How do you hold on to a surface made mostly of loops, where prolines, methionines and tyrosines lie among exposed backbone groups and scattered charges? A binder has to cover the greasy parts without leaving the polar ones stranded. That is the problem posed by our target, a cytochrome c domain-containing protein from Pseudoxanthomonas winnipegensis. Every structure and binding outcome here is a computer prediction, not a measurement.

Here is the target: MVSDRAGVRASAMAPPPSGGGVGAQTPSSSSRSARHRMPGVLAFLLLASPAVGASGQAADTVPFTAQQSAQGARVYAQHCAACHGQQLEGFSGPVLAGPAFYGRDMGVPLHATFQYMARDMPVGRPGSLRREDYAALMALILEKNGYPAGDVTLDYDTALHADAPLYFHRP

And here is our starting binder, a nanobody: QVQLVESGGGLVQPGRSLRLSCAASGYGFSMNPFAWYRQAPGKQRELVASIFPDGTTKYADSVKGRFTISRDNGKNTVYLQMNSLKPEDTAVYYCNVGFQDYWGQGTQVTVSS

Folding the sequences together gives this model.
Amino acid sequence: MVSDRAGVRASAMAPPPSGGGVGAQTPSSSSRSARHRMPGVLAFLLLASPAVGASGQAADTVPFTAQQSAQGARVYAQHCAACHGQQLEGFSGPVLAGPAFYGRDMGVPLHATFQYMARDMPVGRPGSLRREDYAALMALILEKNGYPAGDVTLDYDTALHADAPLYFHRP
Amino acid sequence: QVQLVESGGGLVQPGRSLRLSCAASGYGFSMNPFAWYRQAPGKQRELVASIFPDGTTKYADSVKGRFTISRDNGKNTVYLQMNSLKPEDTAVYYCNVGFQDYWGQGTQVTVSS
Repeated sequence: MVSDRAGVRASAMAPPPSGGGVGAQTPSSSSRSARHRMPGVLAFLLLASPAVGASGQAADTVPFTAQQSAQGARVYAQHCAACHGQQLEGFSGPVLAGPAFYGRDMGVPLHATFQYMARDMPVGRPGSLRREDYAALMALILEKNGYPAGDVTLDYDTALHADAPLYFHRP
Repeated sequence: QVQLVESGGGLVQPGRSLRLSCAASGYGFSMNPFAWYRQAPGKQRELVASIFPDGTTKYADSVKGRFTISRDNGKNTVYLQMNSLKPEDTAVYYCNVGFQDYWGQGTQVTVSS
């Protein structure tokens, strides 16, 4: 059981370590939505789906929309793909999605990646994109890593503080 | 291709300190998460400490307060400062860049009288 051949090589195919499997649950609802302006009477039936917030998925659920991810794809193609690959597969920059991306056990919080991206990317023009473009880029990364899209937009400030783990969801 | 080289292990007495180093090459260092794992004989490999791209850290309960993970982006190196070492800390320590397939060779730490 000792890993004596954990040598200096790029091909060490160690299984994921144990210990990372503890359930982290941070069910915190996102910020009070900007849709606060509507009188609430008529939306009563739509949100009577108490099972919508399905408890079993709270730790892996991050709000973003498919439209937001599509916006992220346009921004990505323009500013990111040259370094990170057309399919987020990595090139001169690291992989951003797929089986080689983060595993669940390491527990990388979404905010850690988002804060770095928003501050230091793109290389050569750090922090130069609009706030909504950084949020859209994160939505793209989430979607390409198997997070389900929904009806709530991921905003910049939510992404800056999100504790949800960021990792590739194997199908 | 990413290469990780650990160093700094050795034999030390209980209560002493060691600093492990992990020199990394390949992808952009500062944008990657890094972790130290350890594996004792007969046990599964376990996470010891992680450091993330924004500088935040995570520790196993058994080492919290005694171990400190850090990174030097100028030297492409991750460190594990291990203080107040106990015999239970005896293990091979591995560095991992956040991608699941890239591990260093490991460095042995033995805490014994």

We number each chain sequentially, without an antibody scheme. At the outset, the binder's CDR1 loop lies against target P94, Y102 and Y116, CDR2 follows the target from G107 to A112, and CDR3 reaches target V95 and F101. Each step mutates the best design so far, which we call the reference.

## Step 1: G28L and N32Y

We begin by enlarging two CDR1 residues, neither in steady contact with the target. Predicted affinity is essentially unchanged, and we keep the reference. The binder shifts, but neither new side chain finds a lasting partner, which may be why the added surface earns nothing.

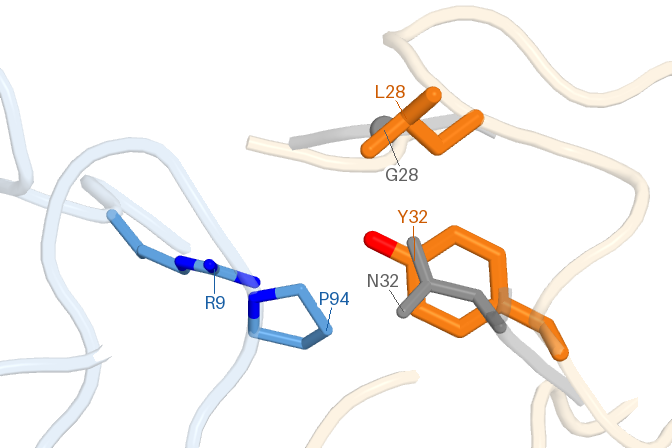
G28L and N32Y near target R9 and P94, with old side chains in gray, new ones in orange and target residues in blue. These views use one predicted model apiece and draw its polar contacts as dashes; the description keeps to bonds found in a majority of the models.

## Step 2: P53D, F99R, Q100R and D101E

In CDR2, P53 rests on target Y116. In CDR3, F99 nestles among target P94, V95, F101 and Y102, Q100 grazes target A100, and D101 meets target M13. Computed binding goes down sharply, and no reliable arrangement emerges. Putting charges at two largely nonpolar contacts is a plausible cost, though we cannot separate the four mutations.

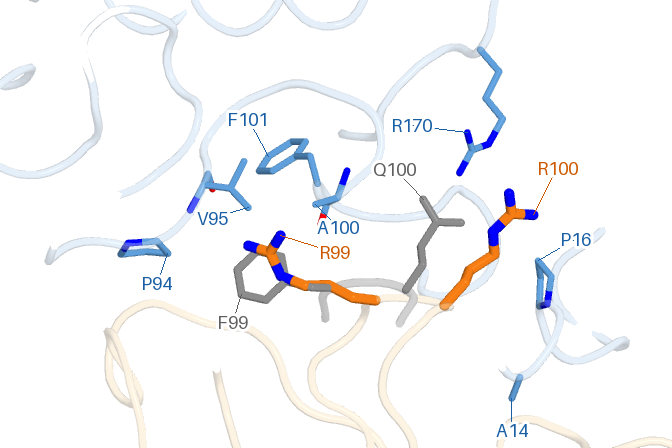
F99R and Q100R laid onto the earlier pose, near target P94, V95, A100 and F101.

## Step 3: D54E and D101E

Now two acids each grow by one carbon. D54 in CDR2 hydrogen-bonds to target H111 and touches A112 beside it, while D101 lies against target M13. The variant ranks far lower and cannot be placed with confidence. Since charge is conserved, side-chain reach may matter at one or both sites.

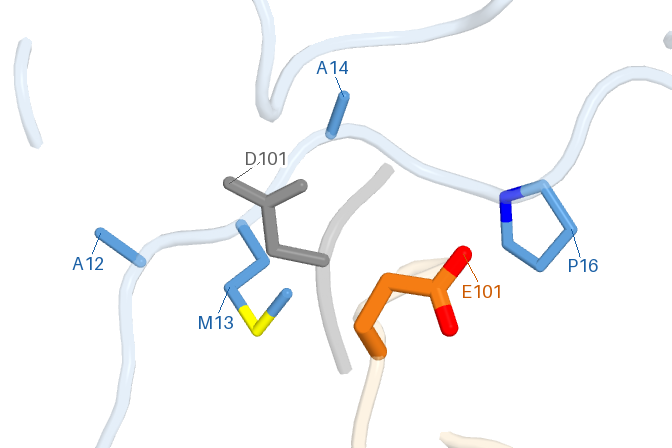
D101E beside target A12, M13 and A14.

## Step 4: P33A and F99T

Here two side chains shrink. P33 in CDR1 contacts target Y102, M106 and V108, and F99 occupies the patch around target V95 and F101. Predicted affinity rises, and this becomes the reference.

The binder settles differently. The backbone of A33 hydrogen-bonds to target Y102, and T99 touches target A100. Binder Y27 and M31 pick up target S92 and H84, respectively, while hydrogen bonds to target Y116 and H111 are lost. Alanine has the backbone NH that proline lacks, an attractive explanation, but F99T may contribute too.

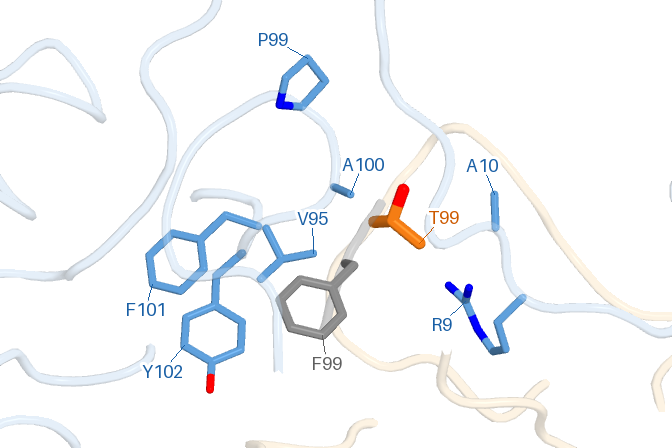
F99T among target V95, A100, F101 and Y102.

## Step 5: G28D, F34T, F52L and D101Y

In CDR1, G28 and F34 only brush target P94 and M106, respectively. F52 in CDR2 covers target G107 through P109, and D101 now forms a salt bridge with target R170. These mutations are predicted to destabilize the complex severely, leaving its geometry uncertain. Tyrosine cannot keep the salt bridge, and losing the ring at 34 might disturb the binder's own packing.

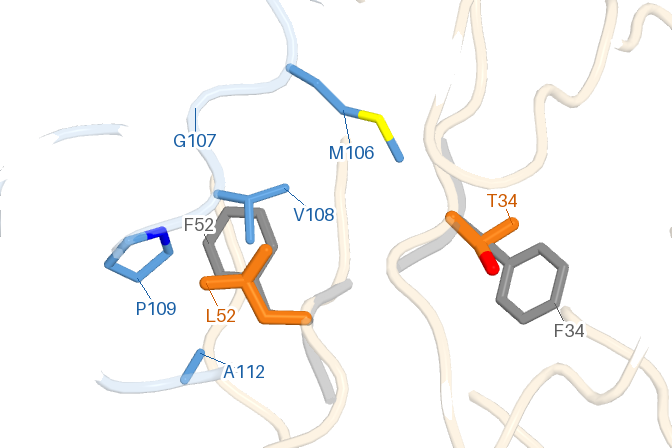
F52L and F34T laid onto the earlier pose, beside target M106 through P109.

## Step 6: S50F and Q100Y

S50 in CDR2 hydrogen-bonds to the backbone of target M106, while Q100 skims target G103, D105 and R170. With both made aromatic, predicted affinity falls steeply, and no convincing pose remains. Phenylalanine probably suits position 50 poorly, bringing bulk and no hydroxyl, although the tyrosine could share the blame.

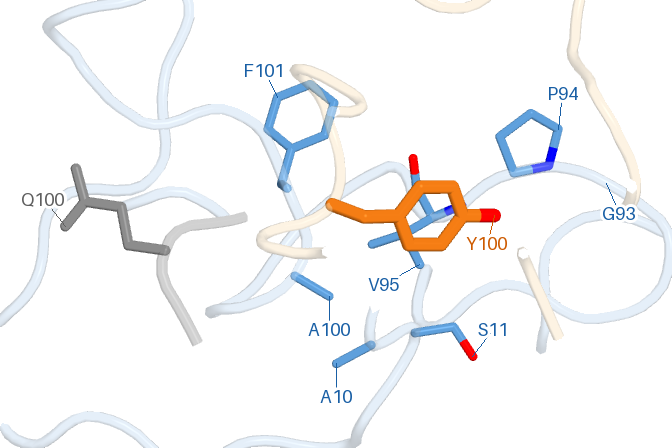
Q100Y laid onto the earlier pose, near target P94, V95 and A100.

## Step 7: S50T, V97R, G98S and Y102L

This time position 50 keeps a hydroxyl for the backbone of target M106. In CDR3, V97 lightly touches target Y102 and M106, G98 makes a backbone-to-backbone hydrogen bond with target G103, and the binder's own Y102 leans on target R9. The design ranks far lower, with no dependable structure. Crowding at 97 and 98 could explain that, so we cannot judge threonine alone.

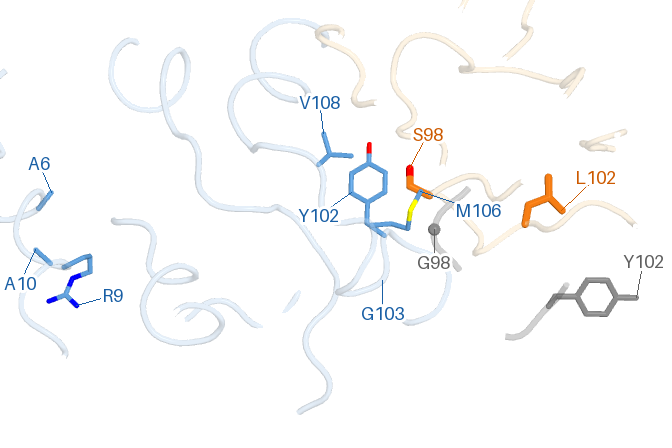
Binder mutations G98S and Y102L, with target R9, Y102, G103 and M106.

## Step 8: G28L, N32Y, F52A and Q100R

The CDR1 pair from step 1 returns with company. In the reference, G28 grazes target P94 and N32 rests against it. F52 covers target G107 through P109, and Q100 sits loosely by target D105. Computed binding goes up, and we carry all four mutations forward.

In the adjusted pose, L28 reaches a hydrophobic cluster of target P94, M121 and V123, Y32 lies on that same proline, and R100 forms a salt bridge with target D105. A52 makes only glancing contact, but its smaller size may let binder S50 and T56 settle onto target M106 and P109. Notice that the CDR1 pair found no partners earlier: its role seems to depend on the surrounding sequence.

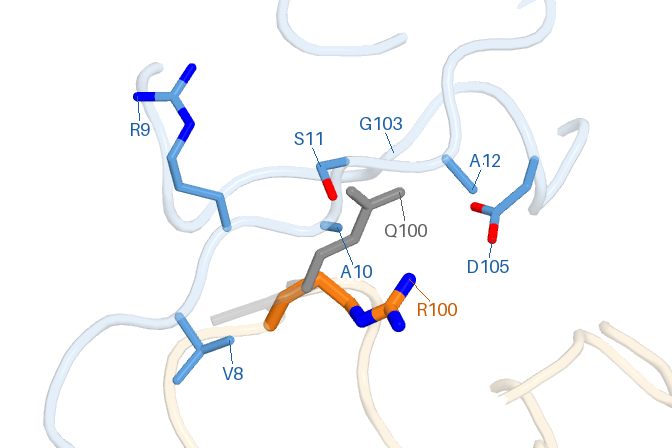
Q100R with target R9, G103 and D105.

## Step 9: M31Y and F34W

M31 in CDR1 fits among target H84, P94 and Y116, and F34 is at the fringe of target M106. Predicted affinity falls a long way. Y31 retains only target Y116, W34 gains nothing, and the binder moves, pulling Y27 off target S92 and L28 off target P94 and M121. A flexible methionine probably fits where a rigid ring cannot, though the tryptophan may also interfere.

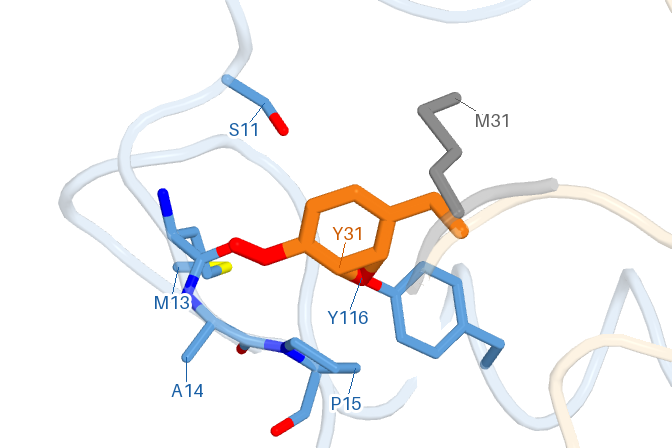
M31Y near target M13 and Y116, with the old binder laid onto the new pose.

## Step 10: S30N, D54E, V97A and G98Y

In the current reference, S30 and D54 again hydrogen-bond to target Y116 and H111, respectively. V97 and G98 lightly touch target Y102 and M106. Computed binding drops heavily, and there is no trustworthy pose to inspect. Disturbed hydrogen bonds or a ring in place of glycine could each be responsible.

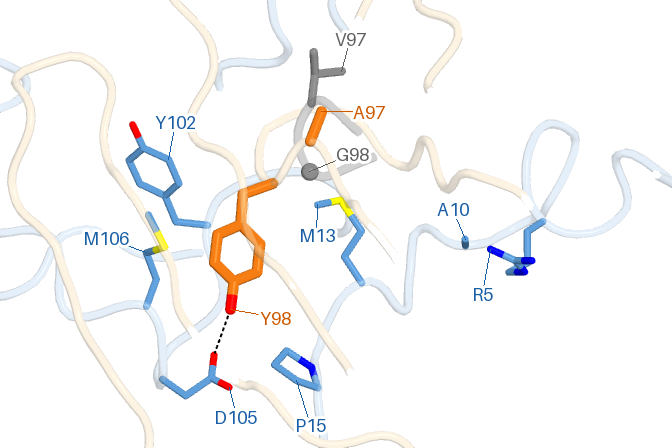
G98Y and V97A near target Y102, D105 and M106.

## Step 11: R100H and D101N

R100 holds the salt bridge to target D105, while D101 just reaches target P99. Replacing both charges is predicted to destabilize the complex greatly. Both new residues end up near target P15, and the shift costs CDR1 its contacts with target H84, M121 and V123. The charged pair may help orient the whole binder.

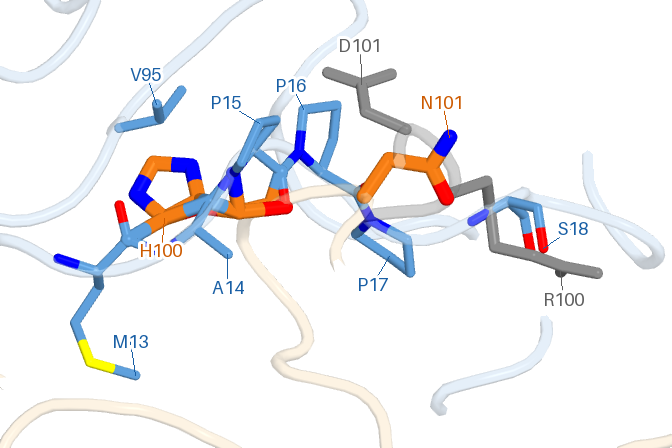
R100H and D101N near target P15 and P16, with the old binder laid onto the new pose.

## Step 12: P53A and G98R

P53 sits against target Y116, and G98 skirts target F101 through G103 and M106. This pair ranks far below the reference, with its placement unresolved. Arginine may be too large for a position so near the target's backbone, and losing proline may loosen CDR2.

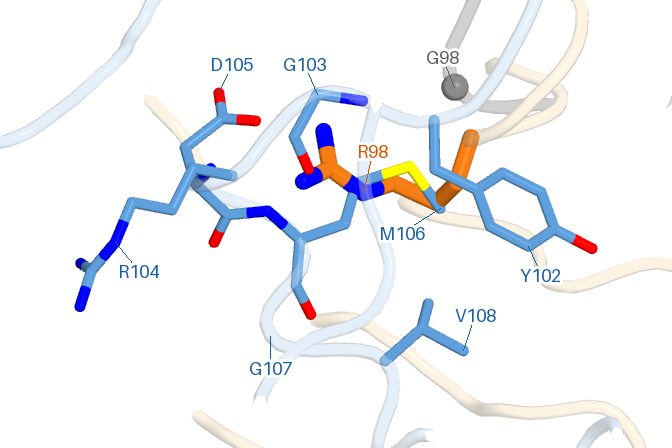
G98R laid onto the earlier pose, beside target Y102, G103 and M106.

## Step 13: Y27R and S50L

Y27 in CDR1 contacts target S92, while S50 both touches target M106 and hydrogen-bonds to its backbone. Predicted affinity plunges, and no clear binding mode survives. Leucine cannot supply serine's side-chain hydrogen bond, a likely cost, though we have also traded a ring for a charge at 27.

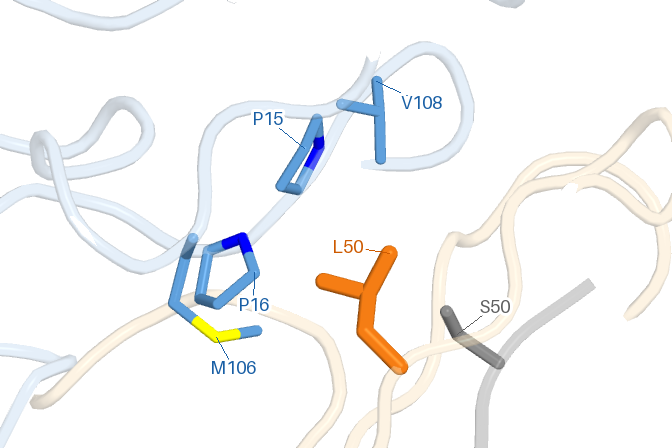
S50L near target M106 and V108.

## Step 14: L28A, V97Y, G98F and Y102V

L28 fills the cluster of target P94, M121 and V123. V97 and G98 sit lightly by target M106, and binder Y102 has no steady partner. Computed binding goes far down, without a credible pose. Plausibly we have removed useful bulk from CDR1 and added it where CDR3 has little room.

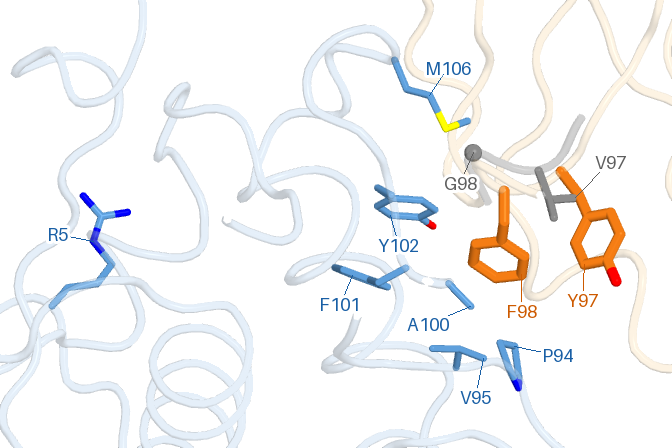
G98F and V97Y among target F101, Y102 and M106.

## Step 15: Y27L and P53A

Two rings go: Y27, which touches target S92, and P53, which touches target Y116. The variant ranks much lower. A53 still reaches its partner, but L27 finds none, and binder L28 leaves its hydrophobic cluster as the pose changes. New contacts, including binder M31 with target M121, apparently cannot compensate. Either ring might help hold CDR1 in place.

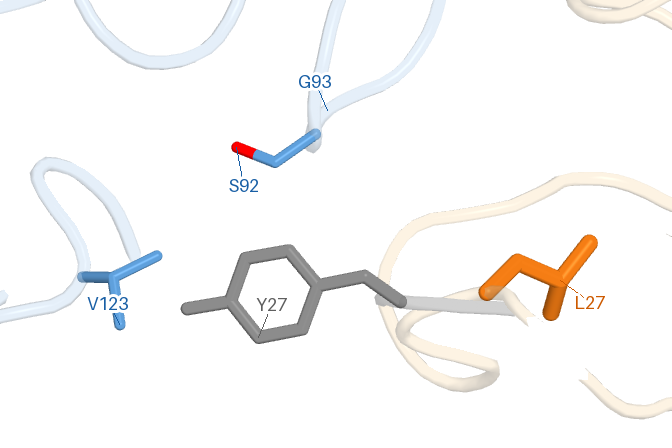
Y27L near target S92, G93 and V123.

## Step 16: A33P and T99R

We restore proline at 33, where alanine's backbone hydrogen-bonds to target Y102, and replace T99, which touches target A100. Predicted affinity holds about level, so the reference stands.

P33 loses the hydrogen bond but lies against target Y102 and M106, and R99 reaches target V95. As the binder shifts, its M31 gains a backbone hydrogen bond to target Y116 and takes over target M121 from binder L28. Gains and losses seem to cancel, so the bond at 33 looks replaceable.

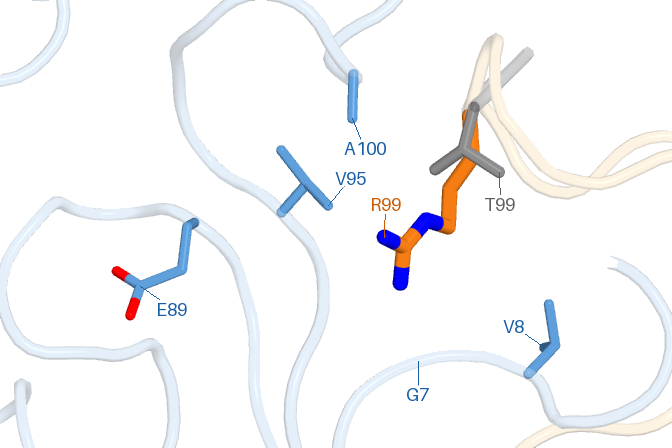
T99R near target V95 and A100, with the old binder laid onto the new pose.

## Step 17: Y32K and Y102L

Y32 lies on target P94, whereas binder Y102 has no lasting target contact. Computed binding falls drastically, and the pose becomes uncertain. An aromatic ring generally suits a proline surface better than lysine does. Still, every variant replacing binder Y102 has fared badly, so that residue might support its own loop.

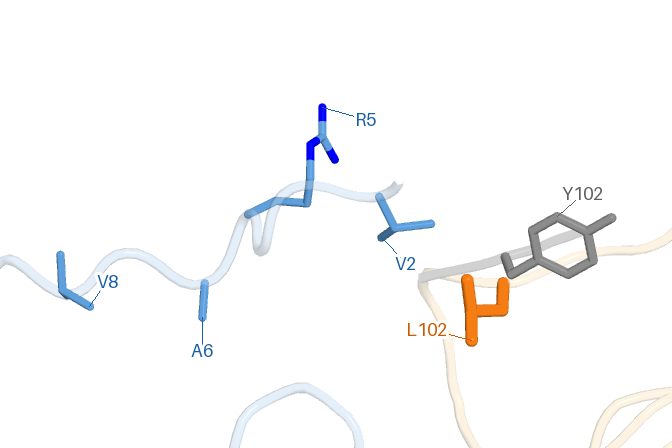
Binder mutation Y102L near target R5, A6 and V8.

## Step 18: D54G and T99D

One acid leaves CDR2 and another enters CDR3. D54 hydrogen-bonds to target H111 and touches A112 beside it, and T99 rests on target A100. Predicted affinity rises substantially, giving us a new reference.

The pose shifts, G54 has no steady partner, and D99 still touches target A100. These contacts do not explain the gain. Glycine might relax the CDR2 turn, or the relocated charge might suit the target better.

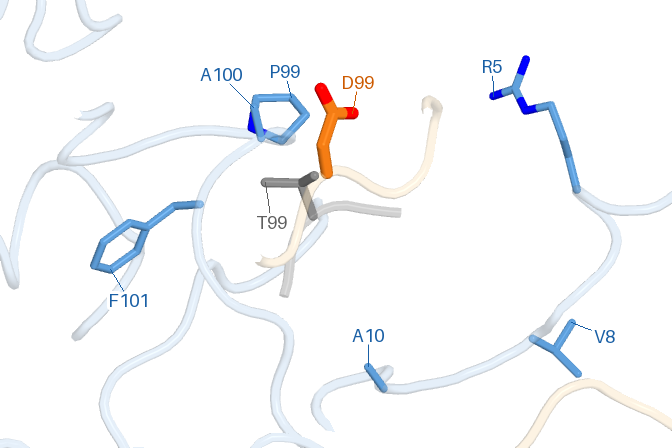
T99D beside target P99, A100 and F101.

## What this target wants

The design from step 18 is the overall best, ranking far above the start with a confidently predicted interface. It carries G28L, N32Y, P33A, F52A, D54G, F99D and Q100R.

Its sequence is: QVQLVESGGGLVQPGRSLRLSCAASGYLFSMYAFAWYRQAPGKQRELVASIAPGGTTKYADSVKGRFTISRDNGKNTVYLQMNSLKPEDTAVYYCNVGDRDYWGQGTQVTVSS

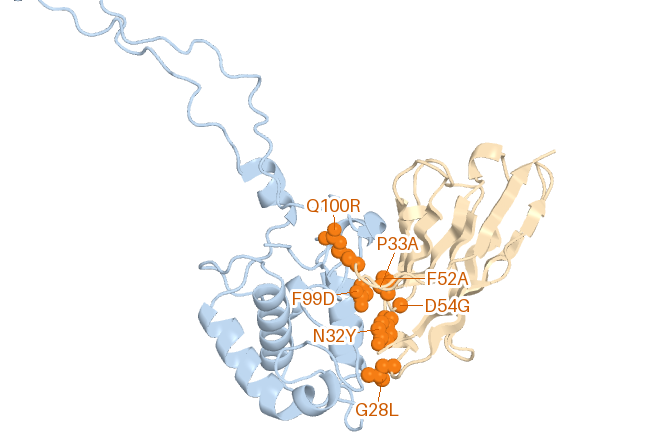
The final complex, with the target pale blue, the binder pale orange and side chains that differ from the start as orange spheres.

So what do the predictions favor? Our mutations always come in groups, so each assignment is an inference. In CDR1, they favor hydrophobic coverage: leucine at 28 for target P94, M121 and V123, flexible methionine at 31 among target H84, P94 and Y116, and tyrosines at 27 and 32 against target S92 and P94. Alanine at 33 offers its backbone to target Y102, though proline is tolerated alongside arginine at 99.

In CDR2, they favor compact residues: serine at 50 for the backbone of target M106, alanine at 52, proline at 53 against target Y116, and glycine at 54. Nearby, binder Y37 and K58 hydrogen-bond to target D105.

In CDR3, they favor glycine at 98, a short polar or acidic residue at 99, and arginine at 100. Be careful with that arginine: in the final pose it lies against the like-charged target R170, so its earlier salt bridge cannot be the whole story.

The predictions argue against combinations that enlarge binder positions 50 or 98, lengthen 54 to glutamate, or strip away the CDR1 tyrosines. Yet a mutation that goes nowhere in one setting can deserve another try, since G28L, N32Y and Q100R all first appear in discarded variants and end up in the highest-ranked design.